# Nanobody variants against a DUF4124 domain-containing protein

Target, a DUF4124 domain-containing protein from Gammaproteobacteria: MCIRDSPLPPSTPAPTIQQKPADPEQKAIDDKVKQQVAKEEAERKQFCEETRNNLAQLKNNPRVRVDEGKGELRRLGEEERQERIAKAEKAIQENCR

Starting nanobody: EVQLLESGGGEVQPGGSLRLSCAASGFTLSWSDMSWYRQAPGKQREWVSYISLYGKTNYAESVKGRFTISRDNAKNTLYLQMSSLRAEDTAVYYCAKNLRVYTTDPDLKPEYVWGQGTLVTVKP

This is the structural model for those sequences.
């Protein structure tokens, strides 16, 4: 019924409690990797949030205006609006799930 | 966090050329509307060029035909190719990412994230 631990006592592998830092150099490497992953996730999250906000403006507002850099707002034509909607949806599907 | 780092400024003779770069981080440049602005000493910051996420470009009349905005999506970098430079082109040049690109409120002012700028000096 119960498993016998005696069959493999000498094969007791290195302890699996390697979750504790083994030395300061390895901990510094692990911390840097965690920091980089967190930064990339935050950047992707911000991009997705901005893109979803832009998509909502485009979809909900047929008379939406765009800033094209002159300090003037220009109303998008319907064809251009649909093109921007499609590009935003593709970006979300590819990068934001 | 969104960051923009301009480079490529320097001194150049009239008629010369420079290419400015703007390295972007914290967002995908090709999915953003981007602009170049400049500020000459003692003057207000003025718009120079724009590129939409679709690649549509626009230029201030004073630089049309001499400056070209472009981007390299693999490097996440915006460029401004400047040619036929003149003394009046002397300025600090800024890369800008448009925030809240779309609105239905005609009174809402545009907002941007700005880089630190790069100095272009055209010497006589």
């Amino acid at each position: 019924m119960c498993i016998r631990d005696s069959p493999l006592p000498p094969s007791t592998p290195a302890p699996t409690i390697q979750q504790k830092p083994a030395d300061p150099e390895q901990k510094a490497i692990d911390d840097k990797v965690k920091q980089q992953v967190a930064k990339e996730e935050a950047e992707r999250k911000q991009f997705c949030e901005e893109t979803r906000n832009n998509l909502a403006q485009l979809k909900n507002n047929p008379r939406v205006r765009v800033d094209e850099g002159k300090g003037e707002l220009r109303r998008l034509g319907e064809e251009e609006r649909q093109e921007r909607i499609a590009k935003a949806e593709k970006a979300i599907q590819e990068n934001c799930r | 966090e969104v960051q923009l780092l301009e480079s490529g400024g320097g001194e150049v003779q009239p008629g010369g050329s420079l290419r400015l770069s703007c390295a972007a981080s914290g967002f995908t440049l090709s999915w953003s509307d981007m602009s170049w602005y400049r500020q000459a000493p003692g003057k207000q910051r003025e718009w120079v060029s724009y590129i939409s996420l679709y690649g549509k470009t626009n230029y201030a009349e004073s630089v049309k035909g001499r400056f070209t905005i472009s981007r390299d999506n693999a490097k996440n970098t915006l460029y401004l190719q400047m040619s036929s430079l003149r003394a009046e082109d002397t300025a600090v040049y800024y890369c800008a990412k448009n925030l809240r690109v779309y609105t239905t409120d005609p009174d809402l002012k545009p907002e941007y994230v700005w880089g630190q700028g790069t100095l272009v000096t055209v010497k006589p």

The site combines a helical surface, including target F47, L58 and R84, with a loop carrying target R65, D67, E68 and K70. Numbering runs sequentially along each chain, and mutations always belong to the binder. Every structure and binding outcome here comes from computation, not experiment.

## Round 1: W31L/T103K

In CDR1, W31 rests on target F47, K87 and A91. In CDR3, T103 touches target L73 and pairs backbones with R65. Is W31L/T103K worth pursuing?

Prediction: Not for binding, which is about unchanged. The start remains the working design.

Both replacements keep those contacts, so leucine apparently suffices in this pose. K103 adds a salt bridge to target D67, without net benefit for the pair.

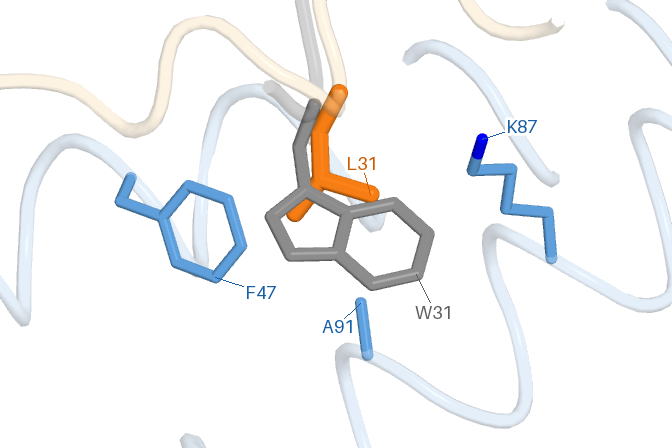
W31L beside target F47, K87 and A91, with the old side chain gray, the new one orange and target residues blue. These views use one predicted model apiece and draw its polar contacts as dashes; some don't hold up in repeat predictions, and the text doesn't count them.

## Round 2: N58Q/T103S

N58 in CDR2 has no steady partner, while T103 meets target R65 and L73. Would N58Q/T103S disrupt binding?

Prediction: No, it enhances binding, and this becomes the working design.

Q58 hydrogen-bonds to target E68, plausibly through its longer reach. S103 keeps the backbone bond but leaves target L73. Either mutation could be responsible.

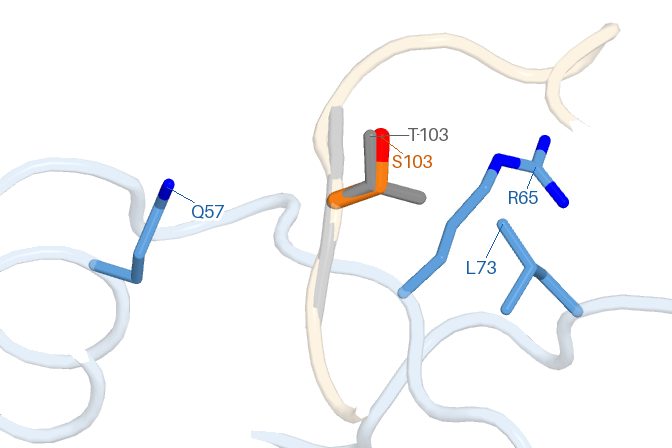
T103S beside target Q57, R65 and L73.

## Round 3: Q58D/P110A

Q58 bonds to target E68, and P110 in CDR3 lies against target D67. What does Q58D/P110A do to target engagement?

Prediction: Probably stronger engagement. Both mutations carry forward.

D58 forms a salt bridge with target K70, and A110 touches target D67 and G71. Binder T28 and W31 also reach target E43, with W31 adding R44. Charge pairing or these CDR1 contacts may explain the gain.

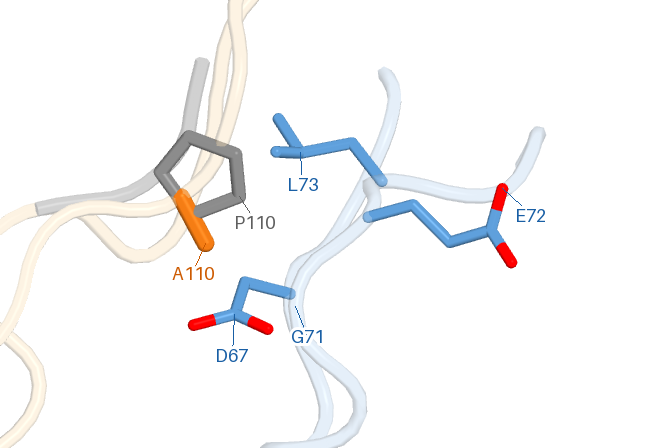
P110A beside target D67, G71, E72 and L73.

## Round 4: W31L/Y102F

W31 covers target E43, R44 and F47. Y102 in CDR3 nestles among target N54, Q57, L58, V64 and V66 and hydrogen-bonds to R84. Is W31L/Y102F a stronger or weaker binder than the working design?

Prediction: A much weaker one.

L31 touches only target F47 and A91. F102 keeps most of its packing but lacks the hydroxyl that bonds to target R84. Both losses may count.

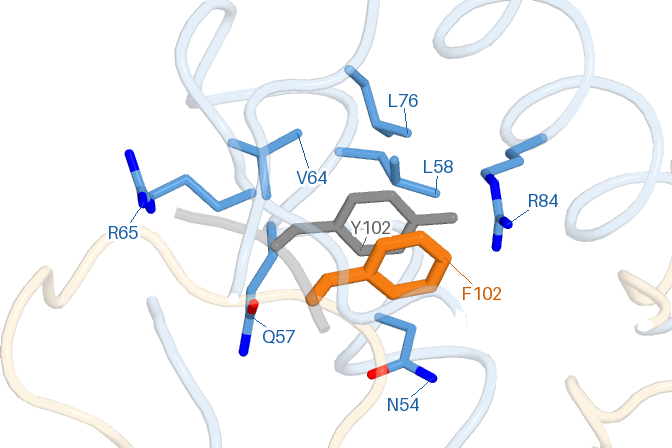
Y102F among target N54, L58, V64 and R84.

## Round 5: Y50H/T104Y

Y50 in CDR2 lies on target E68 and G69, and T104 in CDR3 on target N61. Is Y50H/T104Y worth pursuing?

Prediction: No, it binds far worse.

H50 retains only target E68, while Y104 gains no partner for its added bulk. Binder T28, W31 and Y37 also lose contacts, suggesting a wider disturbance.

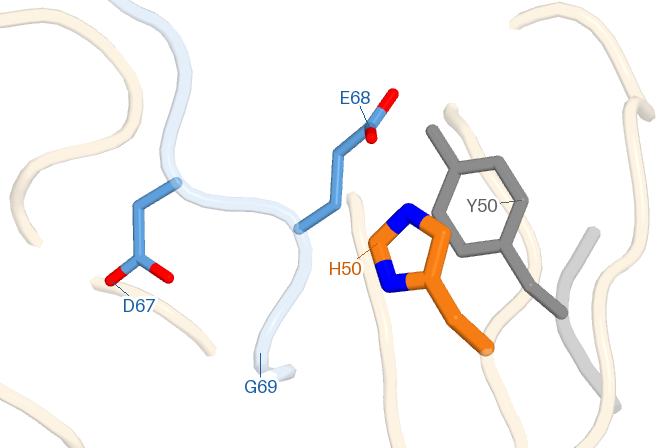
Y50H beside target D67, E68 and G69.

## Round 6: K56S/Y112R

K56 in CDR2 pairs with target E68, near the like charges of R74 and R84. Y112 in CDR3 lies across target D67, G69 and G71, hydrogen-bonding to D67 and the G71 backbone. Would K56S/Y112R disrupt binding?

Prediction: Yes, severely.

S56 has no steady contact, and R112 makes only a salt bridge to target D67. That bridge seemingly cannot repay the loss of both the ring's fit and the lysine's pairing.

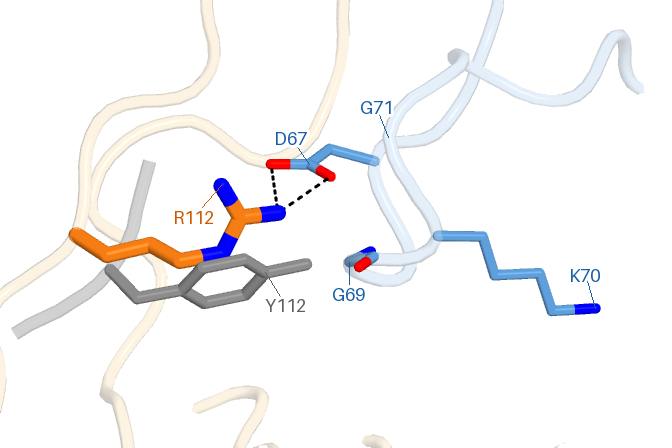
Y112R beside target D67, G69, K70 and G71.

## Round 7: N98P/A110P

In CDR3, N98 hydrogen-bonds to target D67, and A110 touches target D67 and G71. How does N98P/A110P affect engagement?

Prediction: Probably stronger engagement. This becomes the working design.

P98 only grazes target D67, but the restored P110 adds target E72. Binder L108 reaches target L73, and the backbones of binder T28 and Y102 bond to target E43 and Q57, respectively. Proline restricts backbone motion, so the pair may hold CDR3 in a suitable shape.

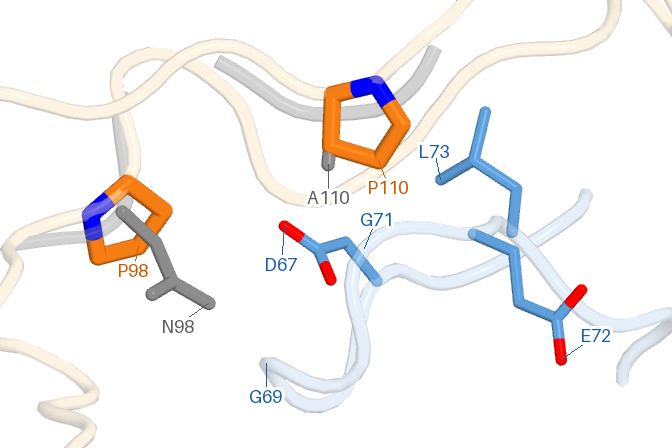
N98P and A110P beside target D67, G69, G71, E72 and L73.

## Round 8: W31F/P106Y

W31 spans target E43, R44 and F47, while P106 in CDR3 just brushes target R65. Is W31F/P106Y a stronger or weaker binder?

Prediction: A much weaker one.

Y106 settles against target R65, but F31 keeps only target F47. Binder T28 and Y102 lose their backbone bonds. A smaller ring, a looser CDR3 or both could be the cause.

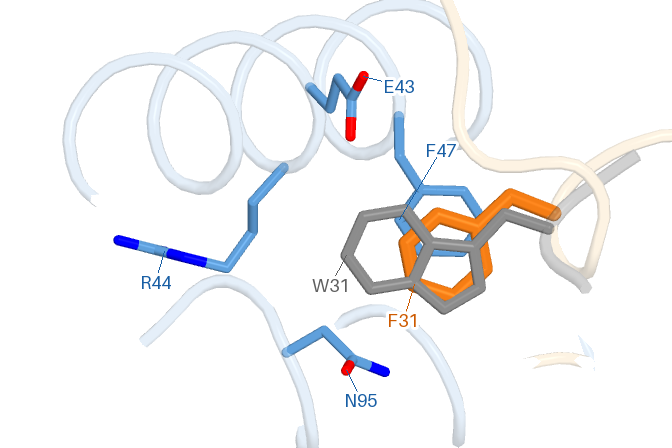
W31F beside target E43, R44, F47 and N95.

## Round 9: W31R/D58N

W31 sits on target E43, R44 and F47, and D58 pairs with target K70. Is W31R/D58N worth pursuing?

Prediction: Not for binding, which stays about level. The working design stands.

R31 lies along target R44 and F47 and hydrogen-bonds to N95, so its long chain may stand in for the ring. N58 scarcely reaches target K70, suggesting that the salt bridge is dispensable or its loss offset.

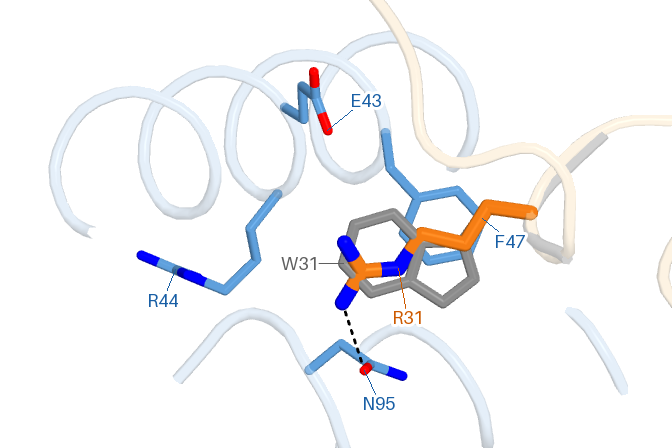
W31R beside target E43, R44, F47 and N95.

## Round 10: W31F/Y50L

W31 contacts target E43, R44 and F47, and Y50 leans on target E68. Would W31F/Y50L disrupt binding?

Prediction: Yes, binding is weakened.

F31 now meets target F47, K87 and A91, and L50 meets target K70. Binder F27 and T28 lose their bonds to target E43, which may outweigh a new salt bridge from binder D33 to target R84.

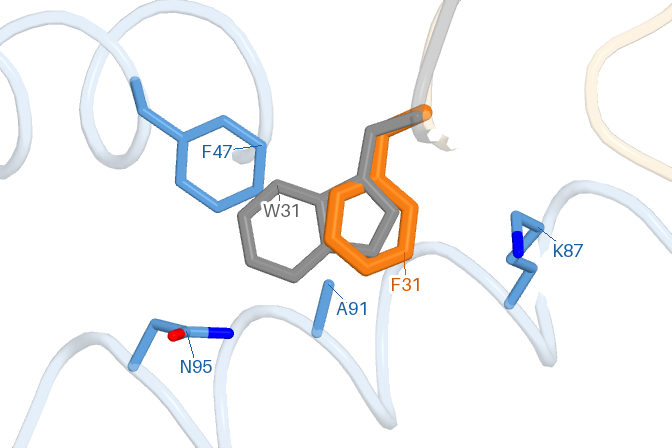
W31F beside target F47, K87, A91 and N95, with the old binder laid onto the new pose.

## Round 11: Y102F/Y112H

Y102 bonds to target R84 and, through its backbone, Q57. Y112 covers target D67, G69 and G71. What does Y102F/Y112H do to engagement?

Prediction: Probably much weaker engagement.

F102 loses both bonds, and H112 keeps only a hydrogen bond to target D67. Aromatic character alone appears insufficient at one or both positions.

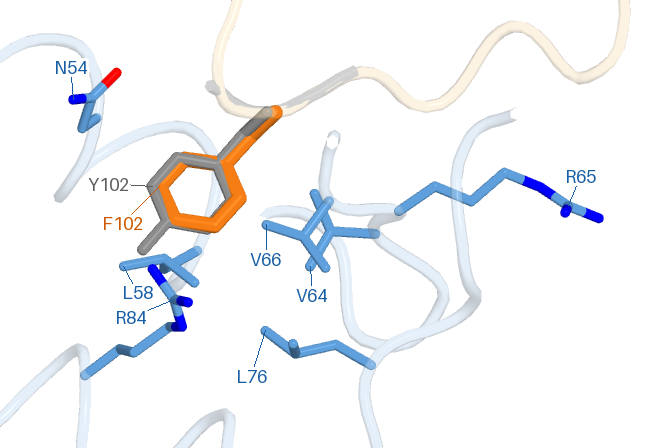
Y102F among target N54, L58, V64, V66 and R84.

## Round 12: S35I/Y112N

S35 in CDR1 skims target G69, while Y112 lies over target D67, G69 and G71. Is S35I/Y112N a stronger or weaker binder?

Prediction: A far weaker one.

I35 makes only glancing contact with target E68 and G69, and N112 has no steady partner. Asparagine is probably too short to span this loop, though isoleucine's bulk may also cost something.

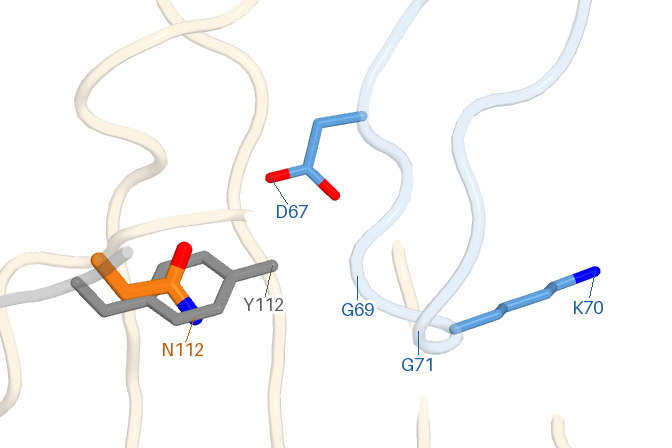
Y112N beside target D67, G69, K70 and G71.

## Round 13: W31Y/S103K

W31 rests on target E43, R44 and F47, and S103 pairs backbones with target R65. Is W31Y/S103K worth pursuing?

Prediction: No, it binds far worse.

Y31 touches target F47 and A91, while K103 keeps the pairing and adds target L73. Lysine is tolerated in round 1, so suspicion leans toward position 31, although the surrounding design differs.

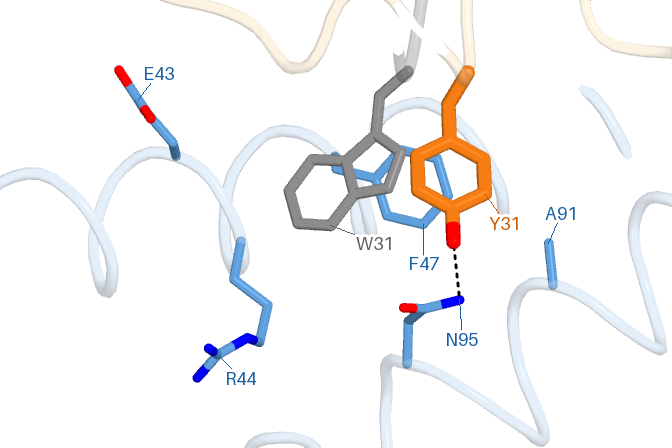
W31Y beside target E43, R44, F47, A91 and N95.

## Round 14: G26L/S103D

G26 in CDR1 hardly reaches target E43, and S103 bonds to the backbone of target R65. Would G26L/S103D disrupt binding?

Prediction: Yes, severely.

L26 presses on target E43, but binder F27 and T28 lose their bonds to it. D103 keeps the backbone pairing. Replacing a flexible glycine may reshape CDR1, and aspartate may be costly to strip of water.

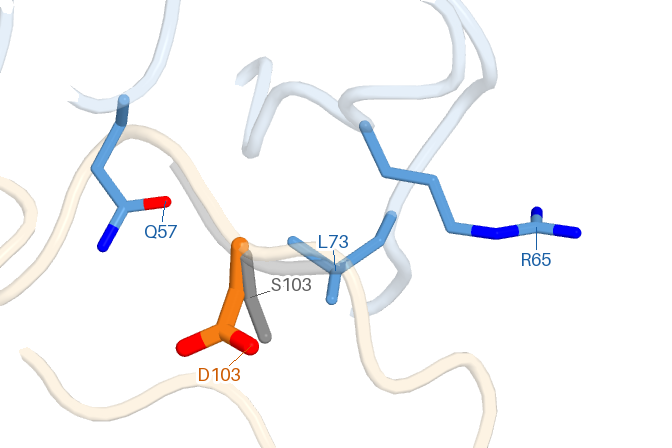
S103D beside target Q57, R65 and L73.

## Round 15: V101H/P106K

In CDR3, V101 pairs backbones with target D67, and P106 grazes target R65. How does V101H/P106K affect engagement?

Prediction: Probably weaker engagement.

H101 preserves the pairing, and K106 lies against target R65. These local contacts do not explain the decline, though binder F27 and T28 again release target E43.

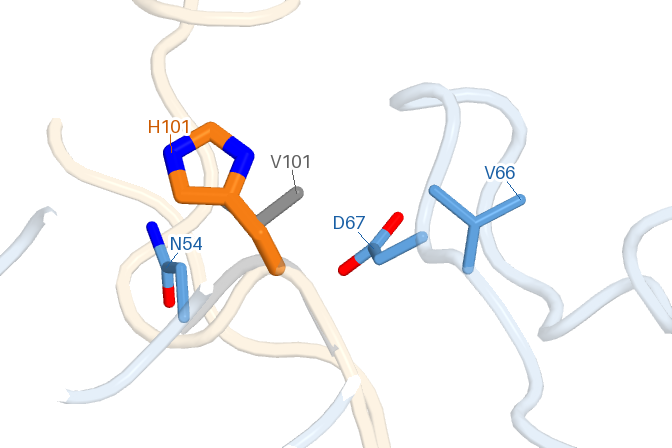
V101H beside target N54, V66 and D67.

## Round 16: L108V/P110N

In CDR3, L108 touches target L73, and P110 fits against target D67, G71 and E72. Is L108V/P110N a stronger or weaker binder?

Prediction: A much weaker one.

The shorter V108 loses steady contact, and N110 keeps only target D67, now with a hydrogen bond. That bond seems a poor trade for packing along the loop.

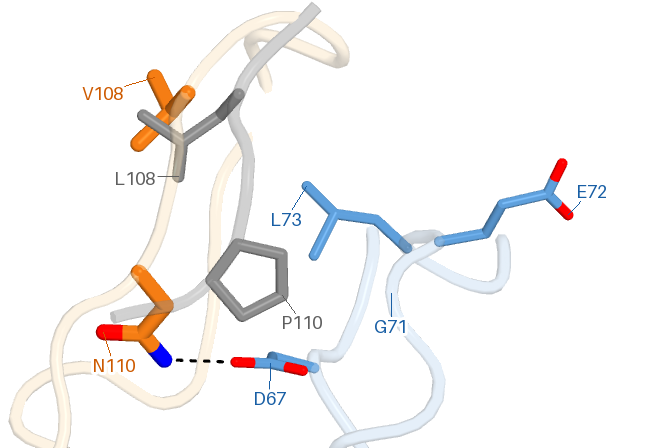
L108V and P110N beside target D67, G71, E72 and L73.

## Round 17: Y54T/Y102N

Y54 in CDR2 leans on target K87, while Y102 fills the pocket around target L58, V64, V66 and R84. Is Y54T/Y102N worth pursuing?

Prediction: No, it binds far worse.

T54 touches target E83 instead. N102 bonds to the backbone of target N54 and retains L58 and V64, but loses Q57, V66 and R84. An underfilled pocket is a likely contributor.

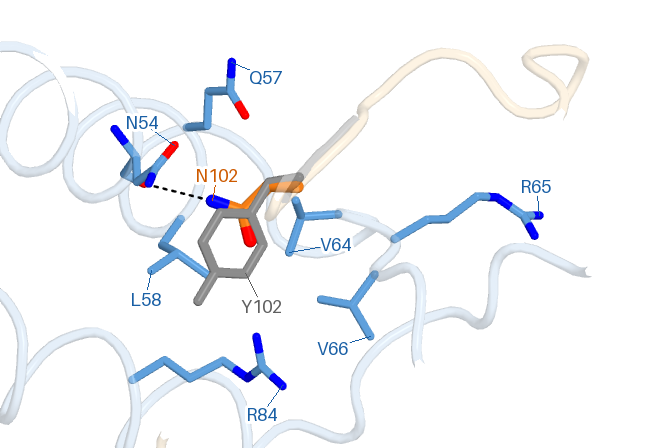
Y102N among target N54, Q57, L58, V64, V66 and R84.

## What this target wants

The best design comes from round 7. It carries N58D/N98P/T103S and is predicted to bind far better than the start, with a confidently modelled interface.

Final nanobody: EVQLLESGGGEVQPGGSLRLSCAASGFTLSWSDMSWYRQAPGKQREWVSYISLYGKTDYAESVKGRFTISRDNAKNTLYLQMSSLRAEDTAVYYCAKPLRVYSTDPDLKPEYVWGQGTLVTVKP

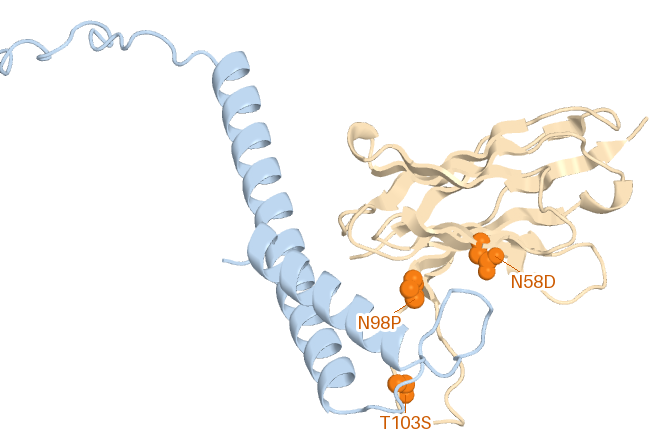
The final complex, with the target pale blue, the binder pale orange and side chains that differ from the start as orange spheres.

Because mutations come in pairs, single-position preferences are inferences. The predictions favor two CDR3 tyrosines that combine packing with hydrogen bonding: Y102 between target L58, V64 and R84, and Y112 across target D67 to G71. Around them, they favor backbone pairing through binder V101 and a small S103, prolines at 98 and 110, and a leucine at 108 that reaches target L73.

At binder position 31, they favor a side chain reaching both target R44 and F47, as tryptophan and arginine do, with binder F27 and T28 bonded to target E43. In CDR2, they favor keeping Y50, while D58 suits target K70 without appearing essential.

The predictions disfavor variants that replace either CDR3 tyrosine, pull CDR1 away from target E43 and R44, or trade broad packing on the target loop for an isolated salt bridge or hydrogen bond.